Biochemist: Which surface of the target does this minibinder cover?

Structural biologist: The target is bacterial thymidylate synthase, and the binder lies across a stretch of its helices and loops, including the loop near its C-terminus. Every structure and every change in binding here comes from prediction, not measurement.

Biochemist: The target sequence is MEQYHALLRQILDQGVVKGDRTGTGTKSVFGHQSRYDLSAGFPLMTTKKVYMKGVIHELLWFIAGDTNIAYLVRNGVNIWNEWPFQNYLIQQGLVESLPKHGQAWKEELKAFVERIKTDNDFAQKWGELGPVYGRQWRNFEGVDQLSKALDTIQNAPNSRRIIVSAWNPPEIDEMAKAGLPPCHTLFQFYVANNKLSCQLYQRSADVFLGVPFNIASYALLTHMIAQVCGLGVGEFVHTLGDAHLYSNHFDQAKEQLCRDFRPLPRLTLNASVTDLFAFTFEDIVIEDYNPHPPIKAPIAV

The starting binder is RRWTPRQEELQRMAEEQAEKLLSRHGSEPARALRDAVVSLRGTGISAEQLEVILSLLYLANASDDPEDIDDVAESALLFIAR

Predicted starting complex, target first:
Amino acid sequence: MEQYHALLRQILDQGVVKGDRTGTGTKSVFGHQSRYDLSAGFPLMTTKKVYMKGVIHELLWFIAGDTNIAYLVRNGVNIWNEWPFQNYLIQQGLVESLPKHGQAWKEELKAFVERIKTDNDFAQKWGELGPVYGRQWRNFEGVDQLSKALDTIQNAPNSRRIIVSAWNPPEIDEMAKAGLPPCHTLFQFYVANNKLSCQLYQRSADVFLGVPFNIASYALLTHMIAQVCGLGVGEFVHTLGDAHLYSNHFDQAKEQLCRDFRPLPRLTLNASVTDLFAFTFEDIVIEDYNPHPPIKAPIAV
Amino acid sequence: RRWTPRQEELQRMAEEQAEKLLSRHGSEPARALRDAVVSLRGTGISAEQLEVILSLLYLANASDDPEDIDDVAESALLFIAR
Repeated sequence: MEQYHALLRQILDQGVVKGDRTGTGTKSVFGHQSRYDLSAGFPLMTTKKVYMKGVIHELLWFIAGDTNIAYLVRNGVNIWNEWPFQNYLIQQGLVESLPKHGQAWKEELKAFVERIKTDNDFAQKWGELGPVYGRQWRNFEGVDQLSKALDTIQNAPNSRRIIVSAWNPPEIDEMAKAGLPPCHTLFQFYVANNKLSCQLYQRSADVFLGVPFNIASYALLTHMIAQVCGLGVGEFVHTLGDAHLYSNHFDQAKEQLCRDFRPLPRLTLNASVTDLFAFTFEDIVIEDYNPHPPIKAPIAV
Repeated sequence: RRWTPRQEELQRMAEEQAEKLLSRHGSEPARALRDAVVSLRGTGISAEQLEVILSLLYLANASDDPEDIDDVAESALLFIAR
């Protein structure tokens, strides 16, 4: 993962300072490209721990074209519950009777999550999040972009138009309401020498907190598609627009840069899966992942 | 950009809940979440995003199941990464 550390160094050493006079702000570079050789091991950060369970479930959820939180909640992934819960409280007339963050509100939150898990009719009605990445990947104005990409990889691998876009201008404001402004703007596949490569463009990236997860997610997608198309893996190309570090992450980034790399883990996919849409969580295994521990927050003075 | 009073209030509440979680359940994910929450100070995170993190912290603190607590903590870490 030297590529990620090189990006951290570039931002710290050469980044443009933006922020107020209190020292709160960012350093940023505009336009950056990194290349990860997927045959060299799975590009999961070894200089700090990254938790993969949620990444895997969320990717499967996007691939399915699912827009309902039920699958995520039932698998212990709770990242998108707030919007459906607020809508539920509004539509049930409970907003005024449940003061936000009070004990009754907290109990209702817990009960809502439990009902999403256990009551299929409730989950169908109240679990809907709206147009998220899976919607754009599988139903962009009636176009199943992911299925078309798979067909093109298999039947016209020399195509220069193997693109999936999550940037859907009519729906961007609605995606932002759900807490999912589309940073993962589009990705493109490339086939050469019987190997599949993927390039992701992100318009904006929090390099310290976000980029390690973004690399892992799209590297996994590339591996899964390569397997079902009968290809080896080439490169993951990560192209960033506004690549930034917040000033309170500078010391943490410097600490990470002092850590020695460890061997990359191994990704094992169930070899019998030949349909992208048939992968389950149990089909995807990360082995030999021995990272440095999470990086501690600065001590407040 | 300077934070609004609402962002500062939500951050204070999130830090309080993250410390409570760590004292109840000293796992690696809970510690990582506390450190991530502290690191949000002065970033570009919106009040709406801080609300999500706070709701996740309340959900984790409402659970007595260690595995469920870790799942919620890892969810919060993933959300912060978005």

Trial 1 makes R1→S at the binder's N-terminus and V52→A in helix 3. What happens?

Structural biologist: The pair is predicted to be advantageous and enters the parent sequence, the best design so far. Binder residue 1 has no steady contact either way. A52 rests against target E82 as valine did, and the backbone of binder G42 gains a hydrogen bond to target T24. A smaller side chain may fit better beside E82, but neither mutation is tested alone.

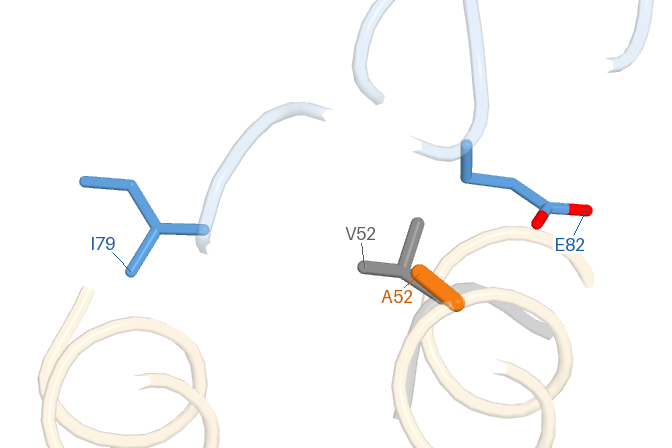
V52→A near target I79 and E82, with the old side chain gray, the new one orange and target residues blue. Dashes in these pictures mark polar contacts in a single prediction; some don't hold up in repeat predictions, and the text doesn't count them.

Biochemist: Trial 2 combines E19→F in helix 1 with E28→M, D35→W and S39→T in helix 2.

Structural biologist: That is a large predicted loss, with no reliable placement of the binder. In the parent, E28 forms a salt bridge with target K49 and a hydrogen bond with Y51, which methionine cannot replace. That may matter, though D35 and S39 also touch the target. E19 has no steady partner.

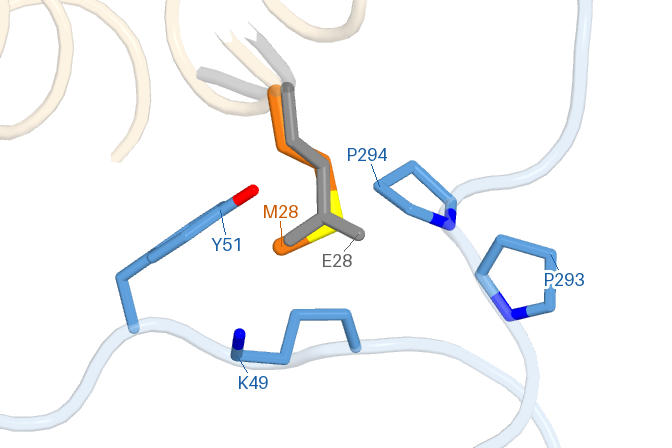
E28→M, overlaid on the parent's pose, near target K49, Y51 and P294.

Biochemist: And trial 3, with E19→Y, E51→D in helix 3, and E74→L and F79→M in helix 4?

Structural biologist: It ranks far worse. Y19 reaches target A300, and L74 still meets Y51. The shorter D51 keeps the salt bridge to target K100 and hydrogen bond to H101, but no longer nestles against K100. M79 retains target I79 but loses W80, and binder P29 leaves Y51. Thinner packing could explain the drop.

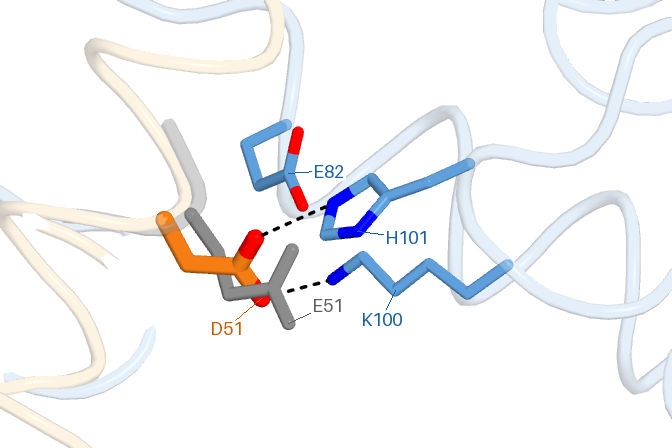
E51→D beside target E82, K100 and H101.

Biochemist: Trial 4 brings A32→Q in helix 2, R41→A in the following loop, A62→V in helix 3 and I80→T in helix 4.

Structural biologist: The modelled interface deteriorates. Q32 stays against target P294, A41 adds a backbone hydrogen bond to T24 as binder G42 loses its own, and V62 gains packing with K106 and K110. However, T80 only grazes target L209, so giving up isoleucine's hydrophobic contact may outweigh the additions.

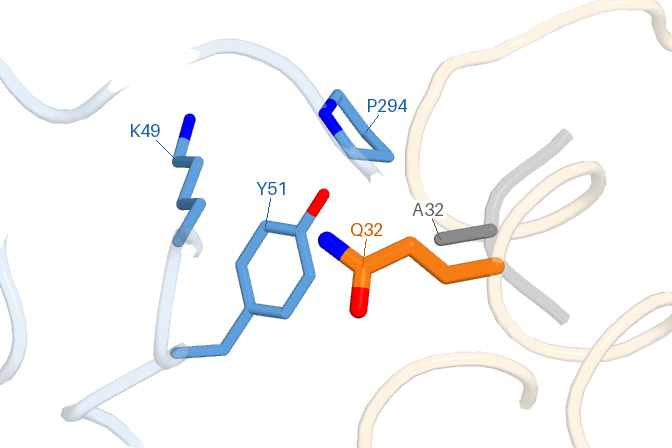
A32→Q near target K49, Y51 and P294.

Biochemist: What about E51→F with F79→W in trial 5?

Structural biologist: Together they are predicted to be severely damaging, and the complex becomes uncertain. Phenylalanine cannot make E51's polar bonds to target K100 and H101, while tryptophan may crowd the space F79 occupies against I79 and W80. Either could be responsible.

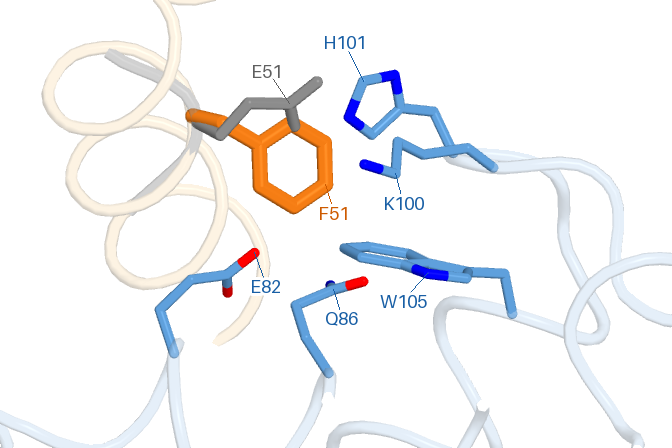
E51→F, overlaid on the parent's pose, near target E82, K100 and H101.

Biochemist: Trial 6 has R2→P, R41→G, L78→F in helix 4 and R82→Y at the C-terminus.

Structural biologist: The modelled interface improves, and all four are carried forward. F78 keeps leucine's contacts with target G54, I79 and F213 and extends to V55 and E58. Y82 trades arginine's salt bridge with target E58 for a hydrogen bond and packing, while staying against W80 and L180. G41 preserves the backbone bond to N248, and P2 has no steady contact. The rings plausibly fill this largely hydrophobic patch better, though the credit cannot be divided.

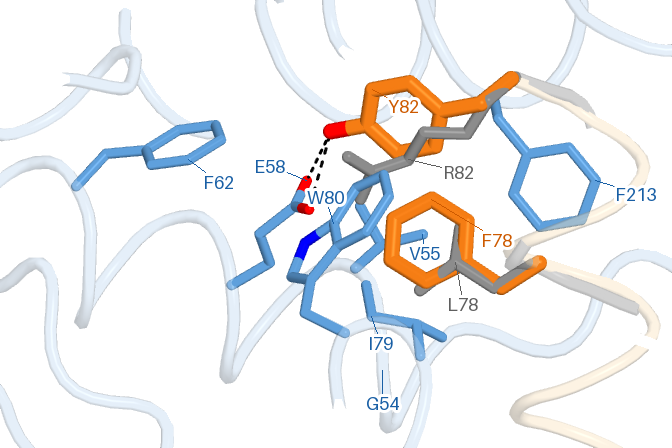
R82→Y and L78→F among target G54, V55, E58, I79, W80 and F213.

Biochemist: In trial 7, helix 2 takes L40→S, alongside F78→Y.

Structural biologist: These are predicted to be tolerated, with no real gain, so the parent stands. Residue 40 only brushes target N248 in either form. Y78 keeps the ring's contacts and adds a hydrogen bond to target E58, while binder E51 loses its bond to H101. There seems to be room for a hydroxyl.

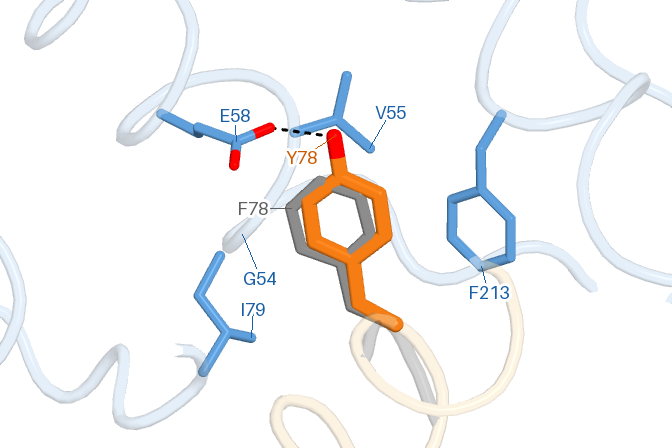
F78→Y among target G54, V55, E58, I79 and F213.

Biochemist: How do E28→Y and E51→S fare in trial 8?

Structural biologist: The variant ranks worse. Y28 loses the salt bridge to target K49 and only skims Y51 and P294. S51 hydrogen-bonds to target E82 and K100, but gives up the K100 salt bridge and the bond to H101. Removing an acid from beside E82 might help, yet losing both lysine pairings apparently costs more.

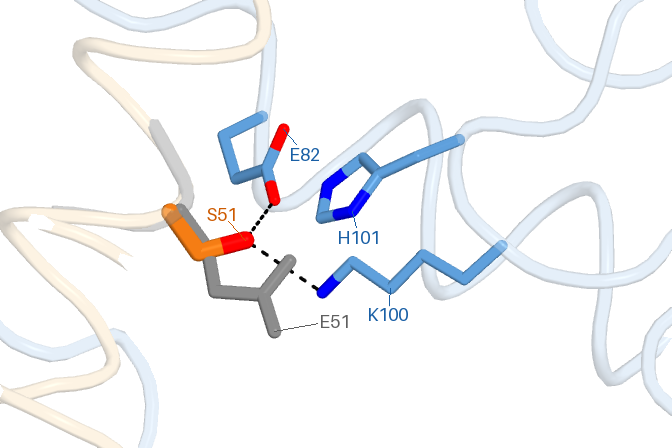
E51→S beside target E82, K100 and H101.

Biochemist: Trial 9 makes G44→S in the loop, A52→E, and D68→N and A81→P in helix 4.

Structural biologist: A steep predicted loss follows, without a trustworthy binding arrangement. A52 sits against target E82 and W83, where glutamate would add bulk and like charge. Proline could distort the helix where A81 meets target F213. G44 and D68 have only marginal contacts, making them less obvious suspects.

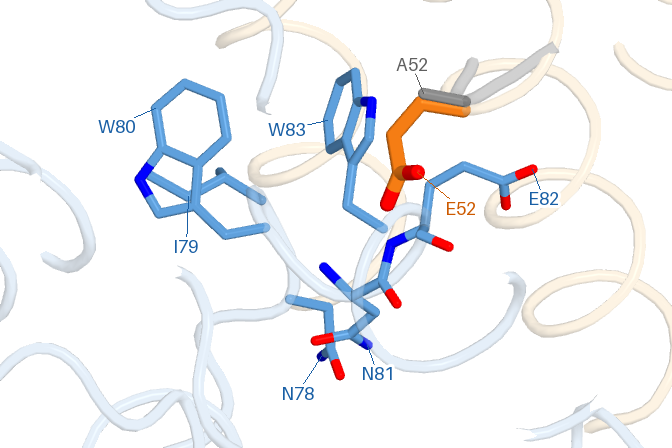
A52→E, overlaid on the parent's pose, near target I79, E82 and W83.

Biochemist: Trial 10 takes D35→W and S39→T by themselves.

Structural biologist: The ranking is essentially unchanged, and neither is adopted. W35 spreads along target P294 to A297 but loses aspartate's hydrogen bond to the A297 backbone. T39 keeps the backbone bond to target N248 and swaps Q252 for H249 as a hydrogen-bond partner. This points toward E28→M or E19→F as the trouble in trial 2, although the parent has since changed.

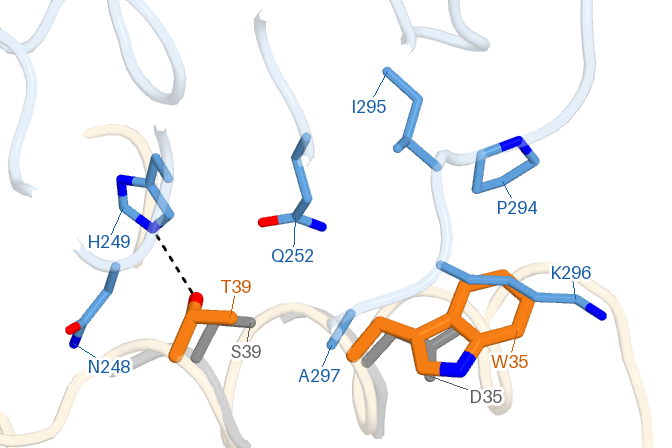
D35→W and S39→T near target N248, H249, Q252 and P294 to A297.

Biochemist: What do S1→E and S39→L do in trial 11?

Structural biologist: They are predicted to be neutral, so the parent is retained. E1 loses the backbone bond to target T24. L39 replaces serine's hydrogen bond to Q252 with packing against H249, Q252 and A297, while its backbone bonds to N248 and H249. Serine's hydroxyl therefore looks dispensable.

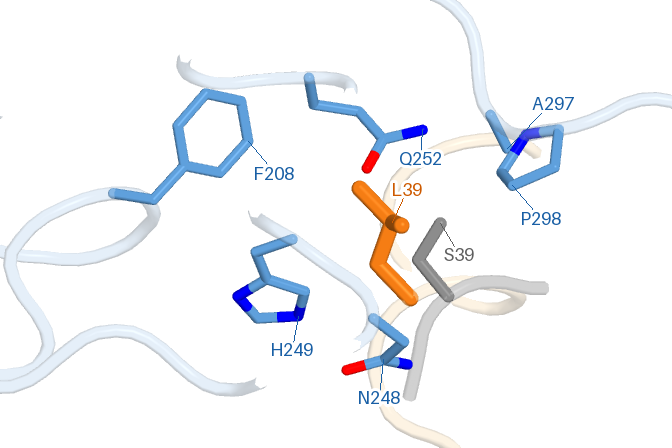
S39→L near target N248, H249, Q252 and A297.

Biochemist: Trial 12 combines S39→A, T43→Y in the loop, L54→E in helix 3 and I80→L.

Structural biologist: The modelled interface deteriorates sharply, and the binder's position is unresolved. In the parent, T43 lies against target Y246, L54 against H101 and I80 against L209. Added bulk, new charge or altered branching could disturb those fits. S39→A seems a weaker suspect, given that position's tolerance.

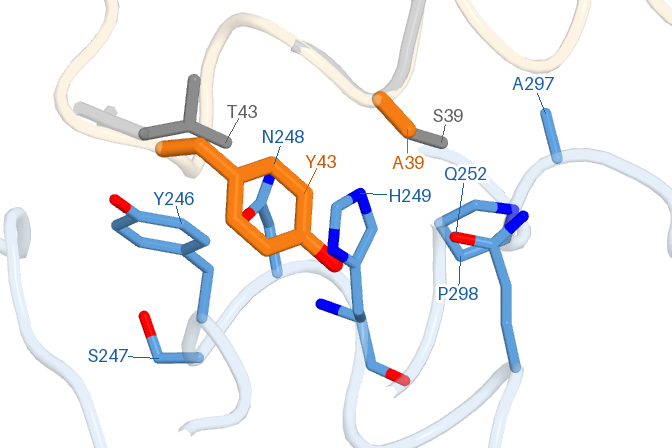
T43→Y and S39→A, overlaid on the parent's pose, near target Y246, N248 and H249.

Biochemist: And trial 13, with P29→A in helix 2, D68→G, E74→R and A81→N?

Structural biologist: It ranks much worse, with no dependable model of the complex. Binder P29 and E74 both lean on target Y51, so its surroundings change from two sides. Asparagine also brings a larger, polar group toward target F213, and glycine may loosen helix 4. These possibilities cannot be separated.

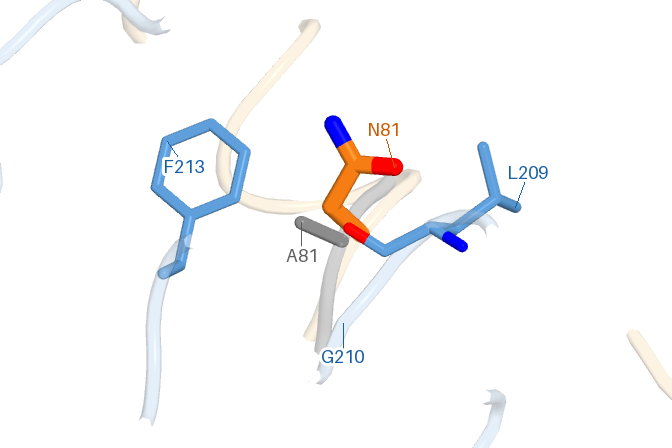
A81→N, overlaid on the parent's pose, near target L209, G210 and F213.

Biochemist: Trial 14 makes P2→V, A32→K, L54→Y and E74→D.

Structural biologist: The set is predicted to be heavily damaging, and no convincing pose emerges. Lysine and tyrosine may crowd target P294 and H101 respectively, while aspartate may fall short of Y51. P2 has no steady contact to lose.

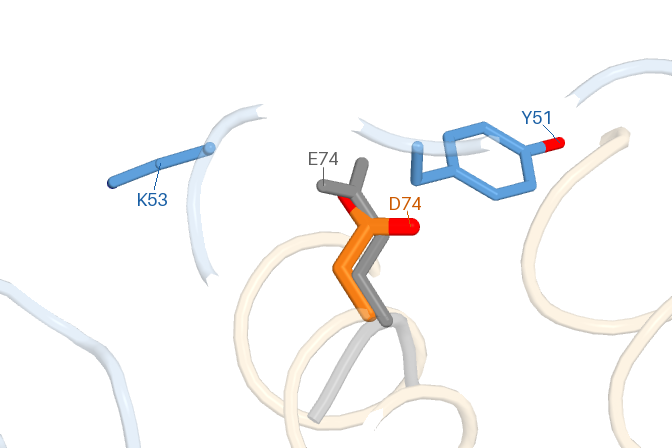
E74→D, overlaid on the parent's pose, near target Y51 and K53.

Biochemist: Which design ranks best overall?

Structural biologist: The one from trial 6, carrying R1→S, R2→P, R41→G, V52→A, L78→F and R82→Y. It ranks better than the start, with a confidently predicted interface.

Its sequence is SPWTPRQEELQRMAEEQAEKLLSRHGSEPARALRDAVVSLGGTGISAEQLEAILSLLYLANASDDPEDIDDVAESALFFIAY

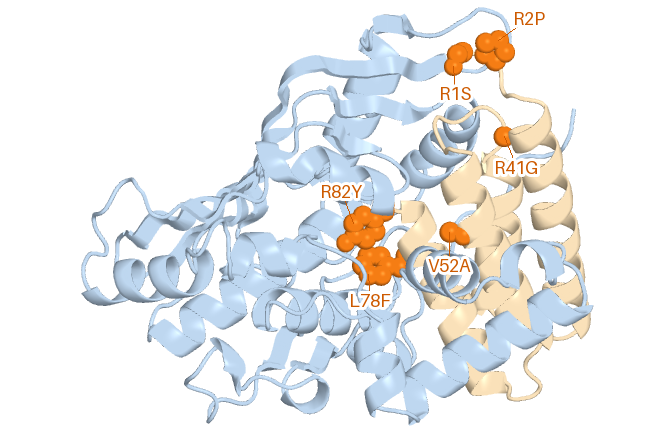
The final complex, with the target pale blue, the binder pale orange and side chains differing from the start as orange spheres.

Biochemist: So what does this target want from a binder?

Structural biologist: Since mutations come in groups, each preference is an inference. The predictions favor aromatics at binder 78, 79 and 82, against the patch around target E58, I79, W80 and F213, with I80 and a small A81 alongside. They favor glutamates at binder 28 and 51, paired with target K49 and K100, and alanine at 52 beside target E82. Binder 39 and 41 bond to target N248 through the backbone, and positions 35 and 39 accept varied side chains.

The predictions discourage removing those glutamates, putting an acid at 52, introducing polar groups at 80 or 81, and replacing L54 or E74, which rest against target H101 and Y51.